The target is an acylphosphatase from Methanococcoides, a small enzyme of a family that hydrolyzes acyl phosphates. Its binding site spans a helix and the neighboring strands, mixing aromatic, aliphatic and charged side chains. The structures and binding effects described here all come from computation, and none has been measured.

The target sequence is MAGGCKRILVRGFVQGVGFRPFIYRIAKKYGLHGYVRNTGGRVEIVVEGNMSNIDRFLYDLNFKNPPRSKIDTVEVNGSINSNYRDFSILDSRSETTPDSIMI

The starting binder, a 73-residue minibinder, is SEKIEKLIEKILEKYLKKNGDGSNESLKKMFEEVLKEVIKEGGFSEDEAEDESKRQYYFIIFLRARDKFLAKQ

Structure prediction before any mutation:
């Protein structure tokens, strides 16, 4: 309830290596809502929920990533709460196909 | 632990003043550099820095200190 929202952009070798399923798992582990998707060669993550759990999510993101992934940079910015009801893996920036083809 | 927490905050603030706000820098790299300085200052041993529970706790302190610094800019 008393929480926040962060938008996270990850650069590196993070597509095709189990990275989005990994993000889904740790978001669920910490009870966070939002989404993950591929965007312009990066991975975009939005997490909303308890700030302490967002911090724990960020630890796992940086130190528990899949062995075949390689993170070069992680950009973290505050975002406005959007009251996400769950955590979803979204389509890769499909401009003509919104949420209906994800998950 | 309060002593170590304050040391992390001090070293991070010094790092960020010297190197900019760090918004596009690898958080892992930045944390590891801060941790090296904490060990150098005698805040804890290398064995303690490898303890997963302590690393997670100190990383959270590091993130909160970073957020405080950025909120002041």

Each design is compared with the working design, the best found up to that point. Mutations always refer to the binder.

What does Gln56Met, in the binder's fourth helix, do? It is predicted to be tolerated, with no real gain. Glutamine rests against target Tyr59, and methionine keeps that contact while also reaching target Arg56. The extra contact apparently adds little, and the starting binder remains the working design.

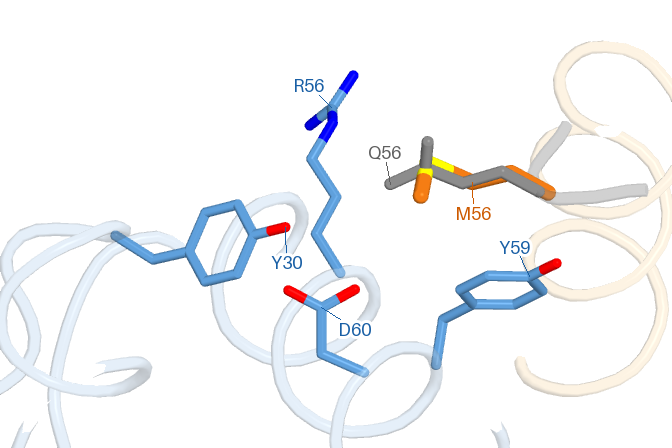
Gln56Met beside target Arg56 and Tyr59, with the old side chain in gray, the new one in orange and target residues in blue. These views use one predicted model apiece and draw its polar contacts as dashes; only those that persist from model to model count as bonds in the text.

How do Phe59Tyr and Ile60Gln, in the same helix, fare together? The pair is inferior by the score and is dropped. Binder Phe59 lies against target Leu58, Tyr59 and Phe63, and binder Ile60 against target Asp55. After the mutations, the model cannot place the binder reliably. A hydroxyl may be costly in that hydrophobic patch, but the glutamine could also be responsible.

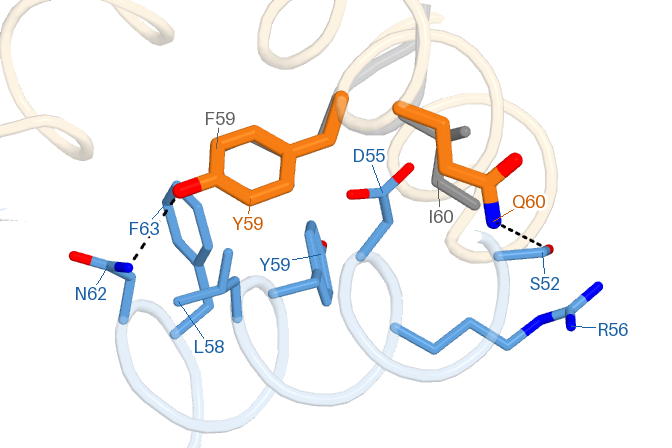
Phe59Tyr and Ile60Gln near target Asp55, Leu58, Tyr59 and Phe63.

What follows from Gln56Arg, Phe59Ile and Arg64Met, all in the fourth helix? This design comes out behind in the prediction and is set aside. The original side chains supply contact with target Tyr59, an aromatic ring for the hydrophobic patch and, from binder Arg64, a salt bridge to target Asp55 and a hydrogen bond to target Ser52. The new binding position is uncertain, and no single mutation can be blamed.

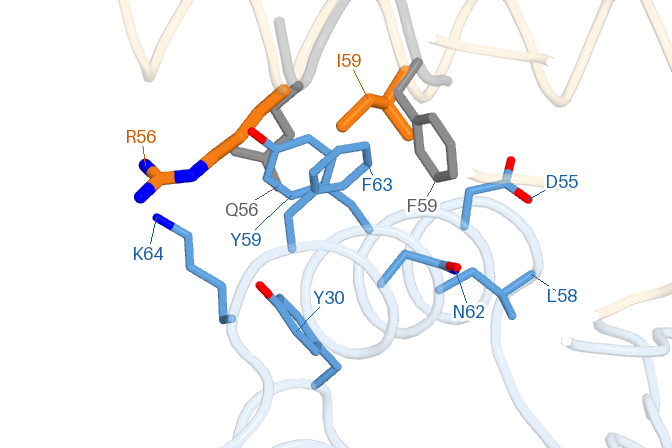
Gln56Arg and Phe59Ile overlaid on the working design's pose, near target Leu58, Tyr59 and Phe63.

What is the effect of Asn24Arg, in the loop before the binder's second helix? It is computed to be favorable and enters the working design. Both asparagine and arginine only graze target Thr73, so the contacts do not explain the gain.

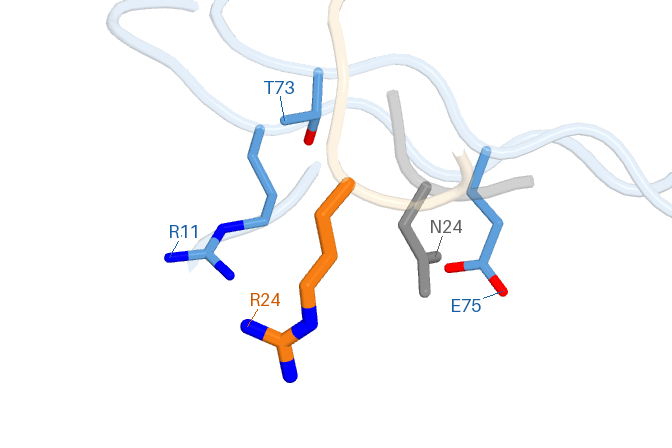
Asn24Arg near target Arg11, Thr73 and Glu75.

Does Ile4Val, in the binder's first helix, matter? It is computed to be unfavorable, so isoleucine stays. Neither residue makes lasting contact with the target. The smaller side chain might support the binder's own fold less well, though the interface offers no evidence.

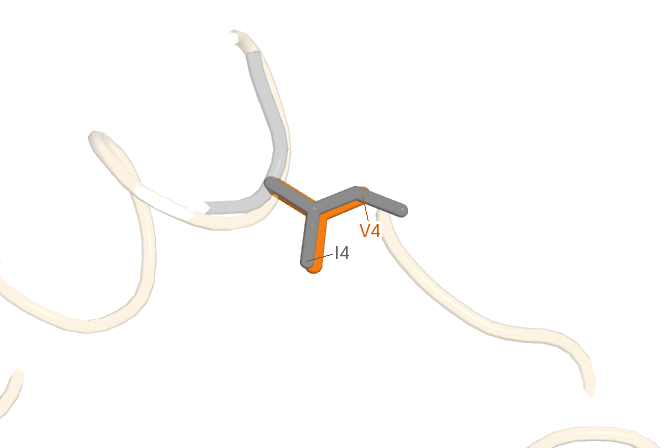
Ile4Val, with no target residue near enough to be drawn.

How does Ser26Asn, in the loop, perform with Ile60Ala, in the fourth helix? The combination is superior by the score and becomes the working design. Serine only brushes target Asp72 and Thr73, whereas asparagine hydrogen-bonds to the backbone of target Ile71 and Asp72. Alanine keeps isoleucine's contact with target Asp55. Elsewhere, binder Glu32 meets target Phe63, and binder Arg55 gains a hydrogen bond to target Tyr59. An amide is well suited to pairing with exposed backbone, but this design cannot divide the credit between the mutations.

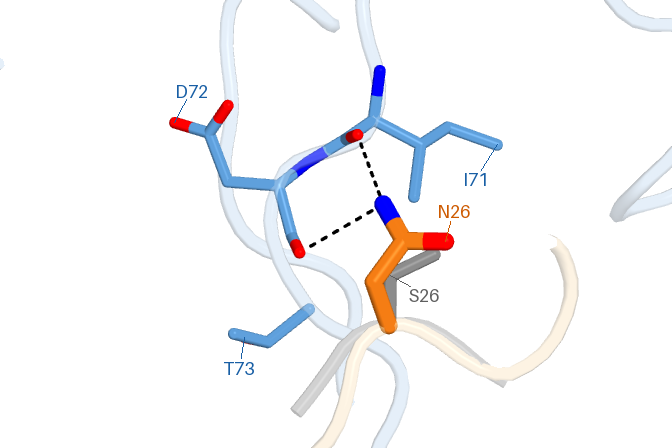
Ser26Asn alongside target Ile71, Asp72 and Thr73.

What happens with Ser23Arg, in the same loop? It is predicted to be advantageous and is carried forward. Like serine, the arginine hardly reaches target Val74 and Glu75. However, binder Arg24 now lies against target Arg11, and binder Arg66 hydrogen-bonds to the backbone of target Val76. The benefit may be indirect, through a shift in how the binder sits.

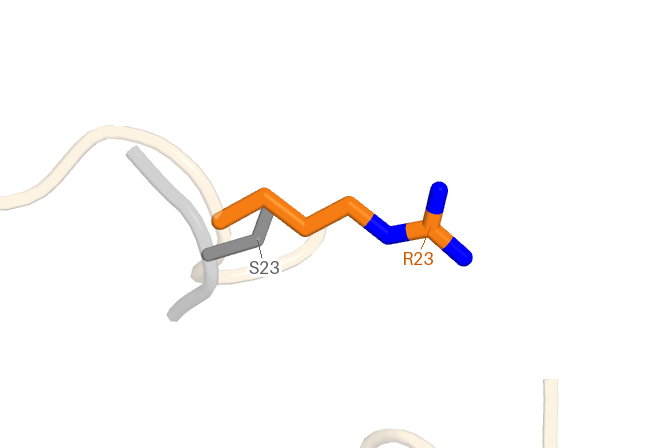
Ser23Arg, with no target residue within drawing range.

How does Leu63Arg, in the fourth helix, compare? It comes out far behind in the prediction and is discarded. Leucine contacts target Asp55 and Leu58. Arginine still touches Leu58 and forms a salt bridge with Asp55, but it also brings positive charge near target Lys6. The contacts that binder Arg24 and Arg66 have just gained disappear. Repulsion and the cost of partly burying a charge probably outweigh the new salt bridge.

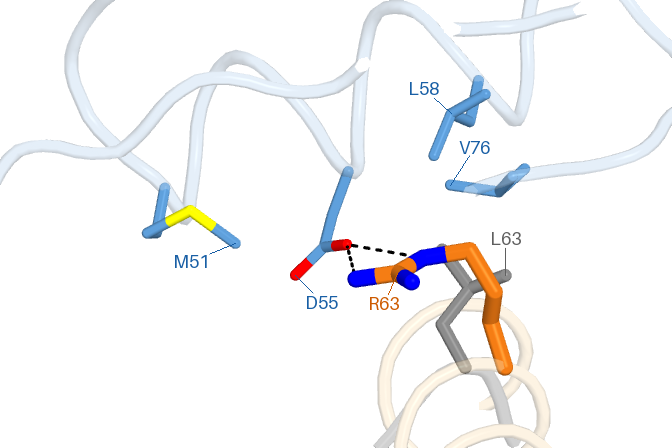
Leu63Arg among target Met51, Asp55, Leu58 and Val76.

What does Asn26Ala do in the loop? It is predicted to be severely damaging, and asparagine is retained. Alanine cannot make the side-chain hydrogen bonds to the backbone of target Ile71 and Asp72, and merely skims that strand. Binder Glu25 also loses its backbone hydrogen bond with target Val74, and binder Arg24 its contact with target Arg11. This single mutation suggests that Asn26 anchors the whole loop.

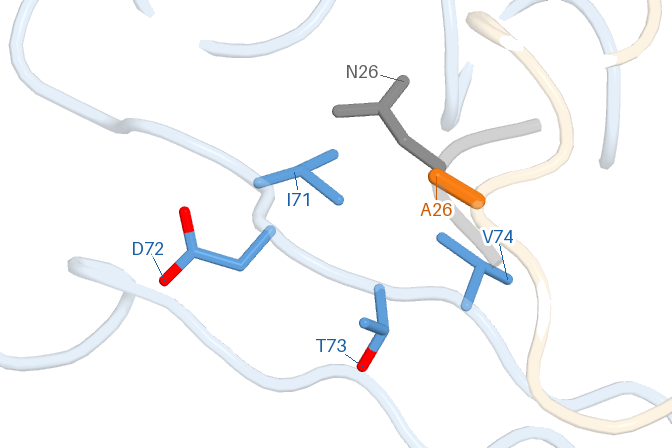
Asn26Ala beside target Ile71, Asp72, Thr73 and Val74.

Where do Phe59Val, Leu63Asn and Asp67Gln, along the fourth helix, leave the design? It is far inferior by the score and is not kept. The mutations shrink the side chain at the hydrophobic patch, put a polar group in place of the leucine against target Leu58, and remove the charge that pairs with target Lys6. No dependable binding position emerges, and any of these changes could contribute.

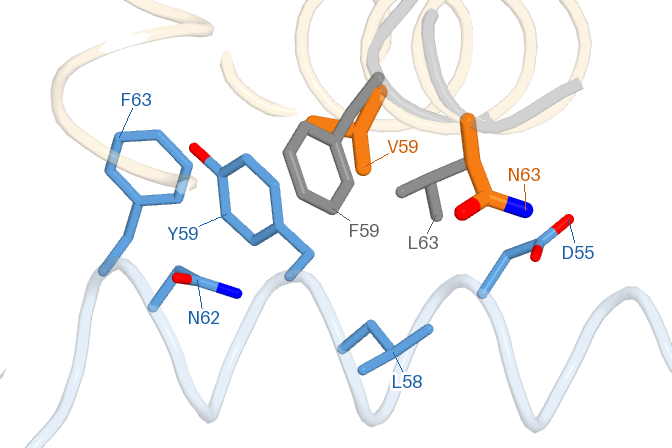
Phe59Val and Leu63Asn superimposed on the working design's pose, near target Asp55, Leu58, Tyr59 and Phe63.

What comes of Leu27Gln, in the second helix, with Lys68Ala, in the fourth? The pair is computed to be unfavorable and is left out. Glutamine keeps leucine's contact with target Val74 and adds a hydrogen bond to target Asn62, while binder position 68 has no consistent target partner either way. Valine may prefer a nonpolar neighbor, although an effect of the alanine cannot be excluded.

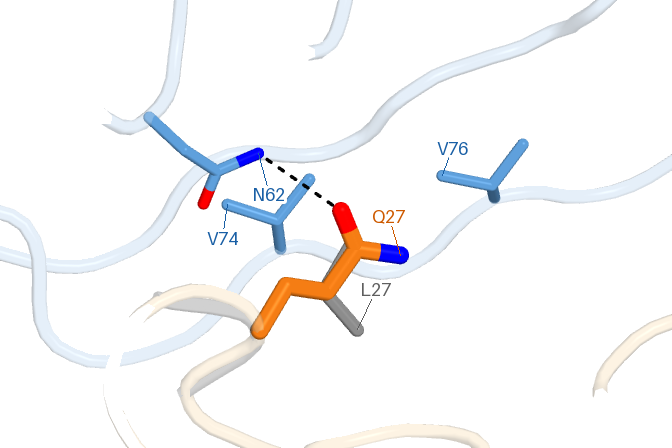
Leu27Gln near target Asn62, Val74 and Val76.

How do Arg24Asn, Phe31Ala and Phe59Gln, spread across the loop and two helices, turn out? They are predicted to be highly damaging, and the working design stands. In it, binder Arg24 forms a salt bridge with target Glu75, and both phenylalanines touch target Phe63. With all of these replaced, the model finds no convincing placement. Losing the aromatic cluster is a plausible cause, but it is not tested alone.

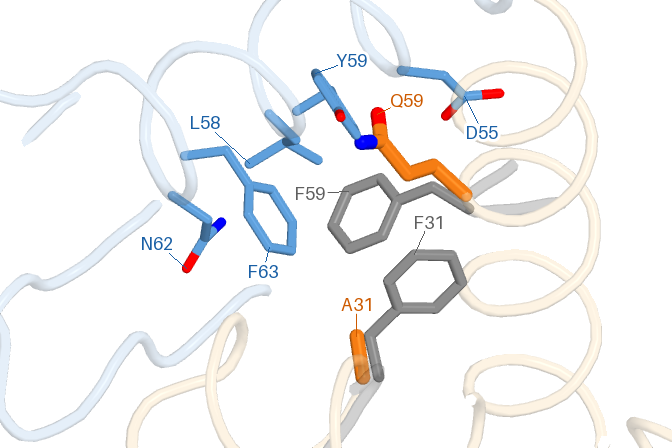
Phe59Gln and Phe31Ala laid over the working design's pose, near target Leu58, Tyr59 and Phe63.

What about Arg24Asn combined with Arg55Phe and Gln56Glu, in the fourth helix? This design falls far behind in the prediction and is dropped. Asparagine touches target Glu75 but cannot form arginine's salt bridge. Phenylalanine contacts target Tyr59 and Phe63 while giving up the hydrogen bond to Tyr59. Glutamate stays against Tyr59 but puts negative charge near target Asp60. Binder Phe31 also loses contact with target Phe63, and binder Glu52 no longer nestles against target Tyr59. Poorer charge matching and a disturbed aromatic patch may both play a part.

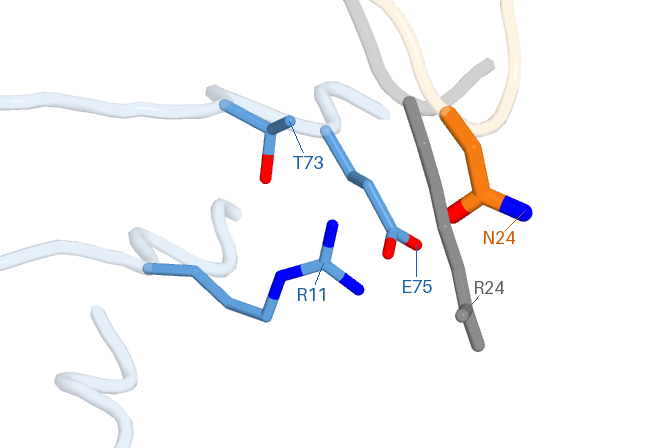
Arg24Asn near target Arg11, Thr73 and Glu75.

What results from Tyr15Ala in the first helix, Glu25Val in the loop and Ile61Val in the fourth helix? The set comes out ahead in the prediction and joins the working design. Binder positions 15 and 61 make no persistent target contact before or after. Valine keeps glutamate's backbone hydrogen bond with target Val74, and binder Lys28 gains contact with target Asn62. Valine's preference for an extended backbone might help it pair with the target strand, but none of the mutations is isolated.

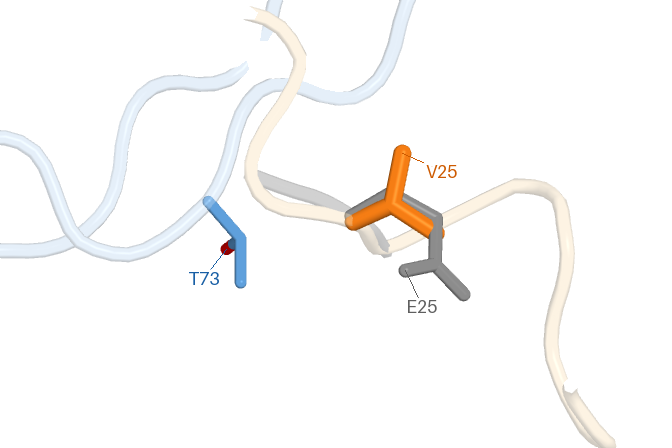
Glu25Val next to target Thr73.

How does Gln56Met behave in this new background? It is roughly neutral by the score, so glutamine stays. Methionine again keeps the contact with target Tyr59 and adds one with target Arg56, while binder Glu52 loses its hydrogen bond to target Tyr59.

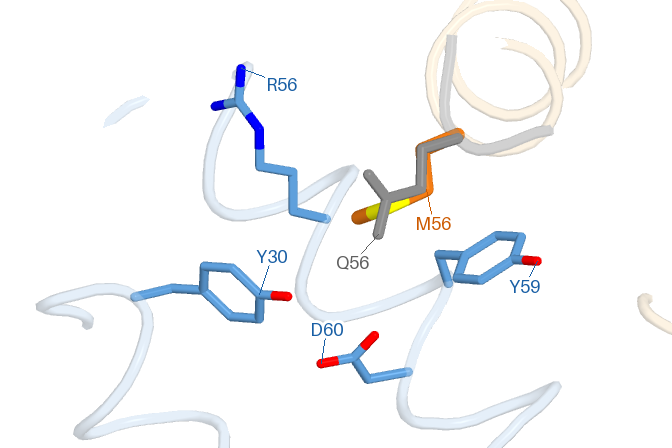
Gln56Met near target Tyr30, Arg56, Tyr59 and Asp60.

What does Ile8Leu, in the first helix, change? It is predicted to make little difference and is not adopted. Neither side chain engages the target consistently, and the two are alike in size and hydrophobicity.

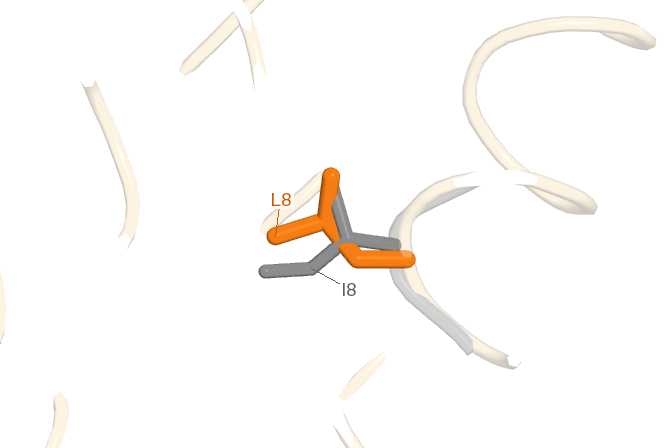
Ile8Leu, with no target residue close enough to show.

The best design overall carries Tyr15Ala, Ser23Arg, Asn24Arg, Glu25Val, Ser26Asn, Ile60Ala and Ile61Val. It is far superior to the starting binder by the score, and its interface is modelled with confidence.

Its sequence is SEKIEKLIEKILEKALKKNGDGRRVNLKKMFEEVLKEVIKEGGFSEDEAEDESKRQYYFAVFLRARDKFLAKQ

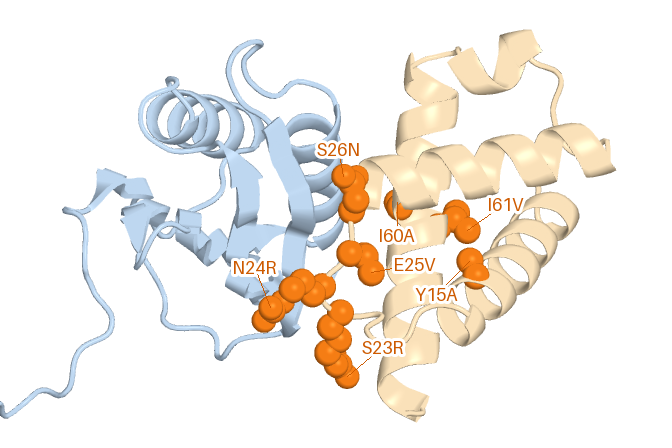
The final complex, with the target in pale blue, the binder in pale orange and side chains that differ from the start as orange spheres.

For this target, the predictions favor a hydrophobic center: binder Phe59 and Phe31 at target Phe63, binder Leu63 at target Leu58, and binder Leu27 at target Val74. Every design replacing Phe59 loses a reliable placement, though always alongside other mutations. Along the target strand, they favor Asn26 for its hydrogen bonds to the backbone, backbone pairing from binder position 25, and arginines at binder positions 23 and 24, the latter facing target Glu75.

Around the center, the favored design matches charges, with binder Glu52 at target Lys64, binder Arg64 at target Asp55 and binder Asp67 at target Lys6. Binder Arg55 hydrogen-bonds to target Tyr59, while binder position 56 accepts glutamine or methionine. The predictions argue most clearly against arginine at binder position 63 and alanine at 26, and also against trimming binder Ile4 to valine. More tentatively, they discourage smaller or more polar side chains in the hydrophobic center and negative charge near target Asp60.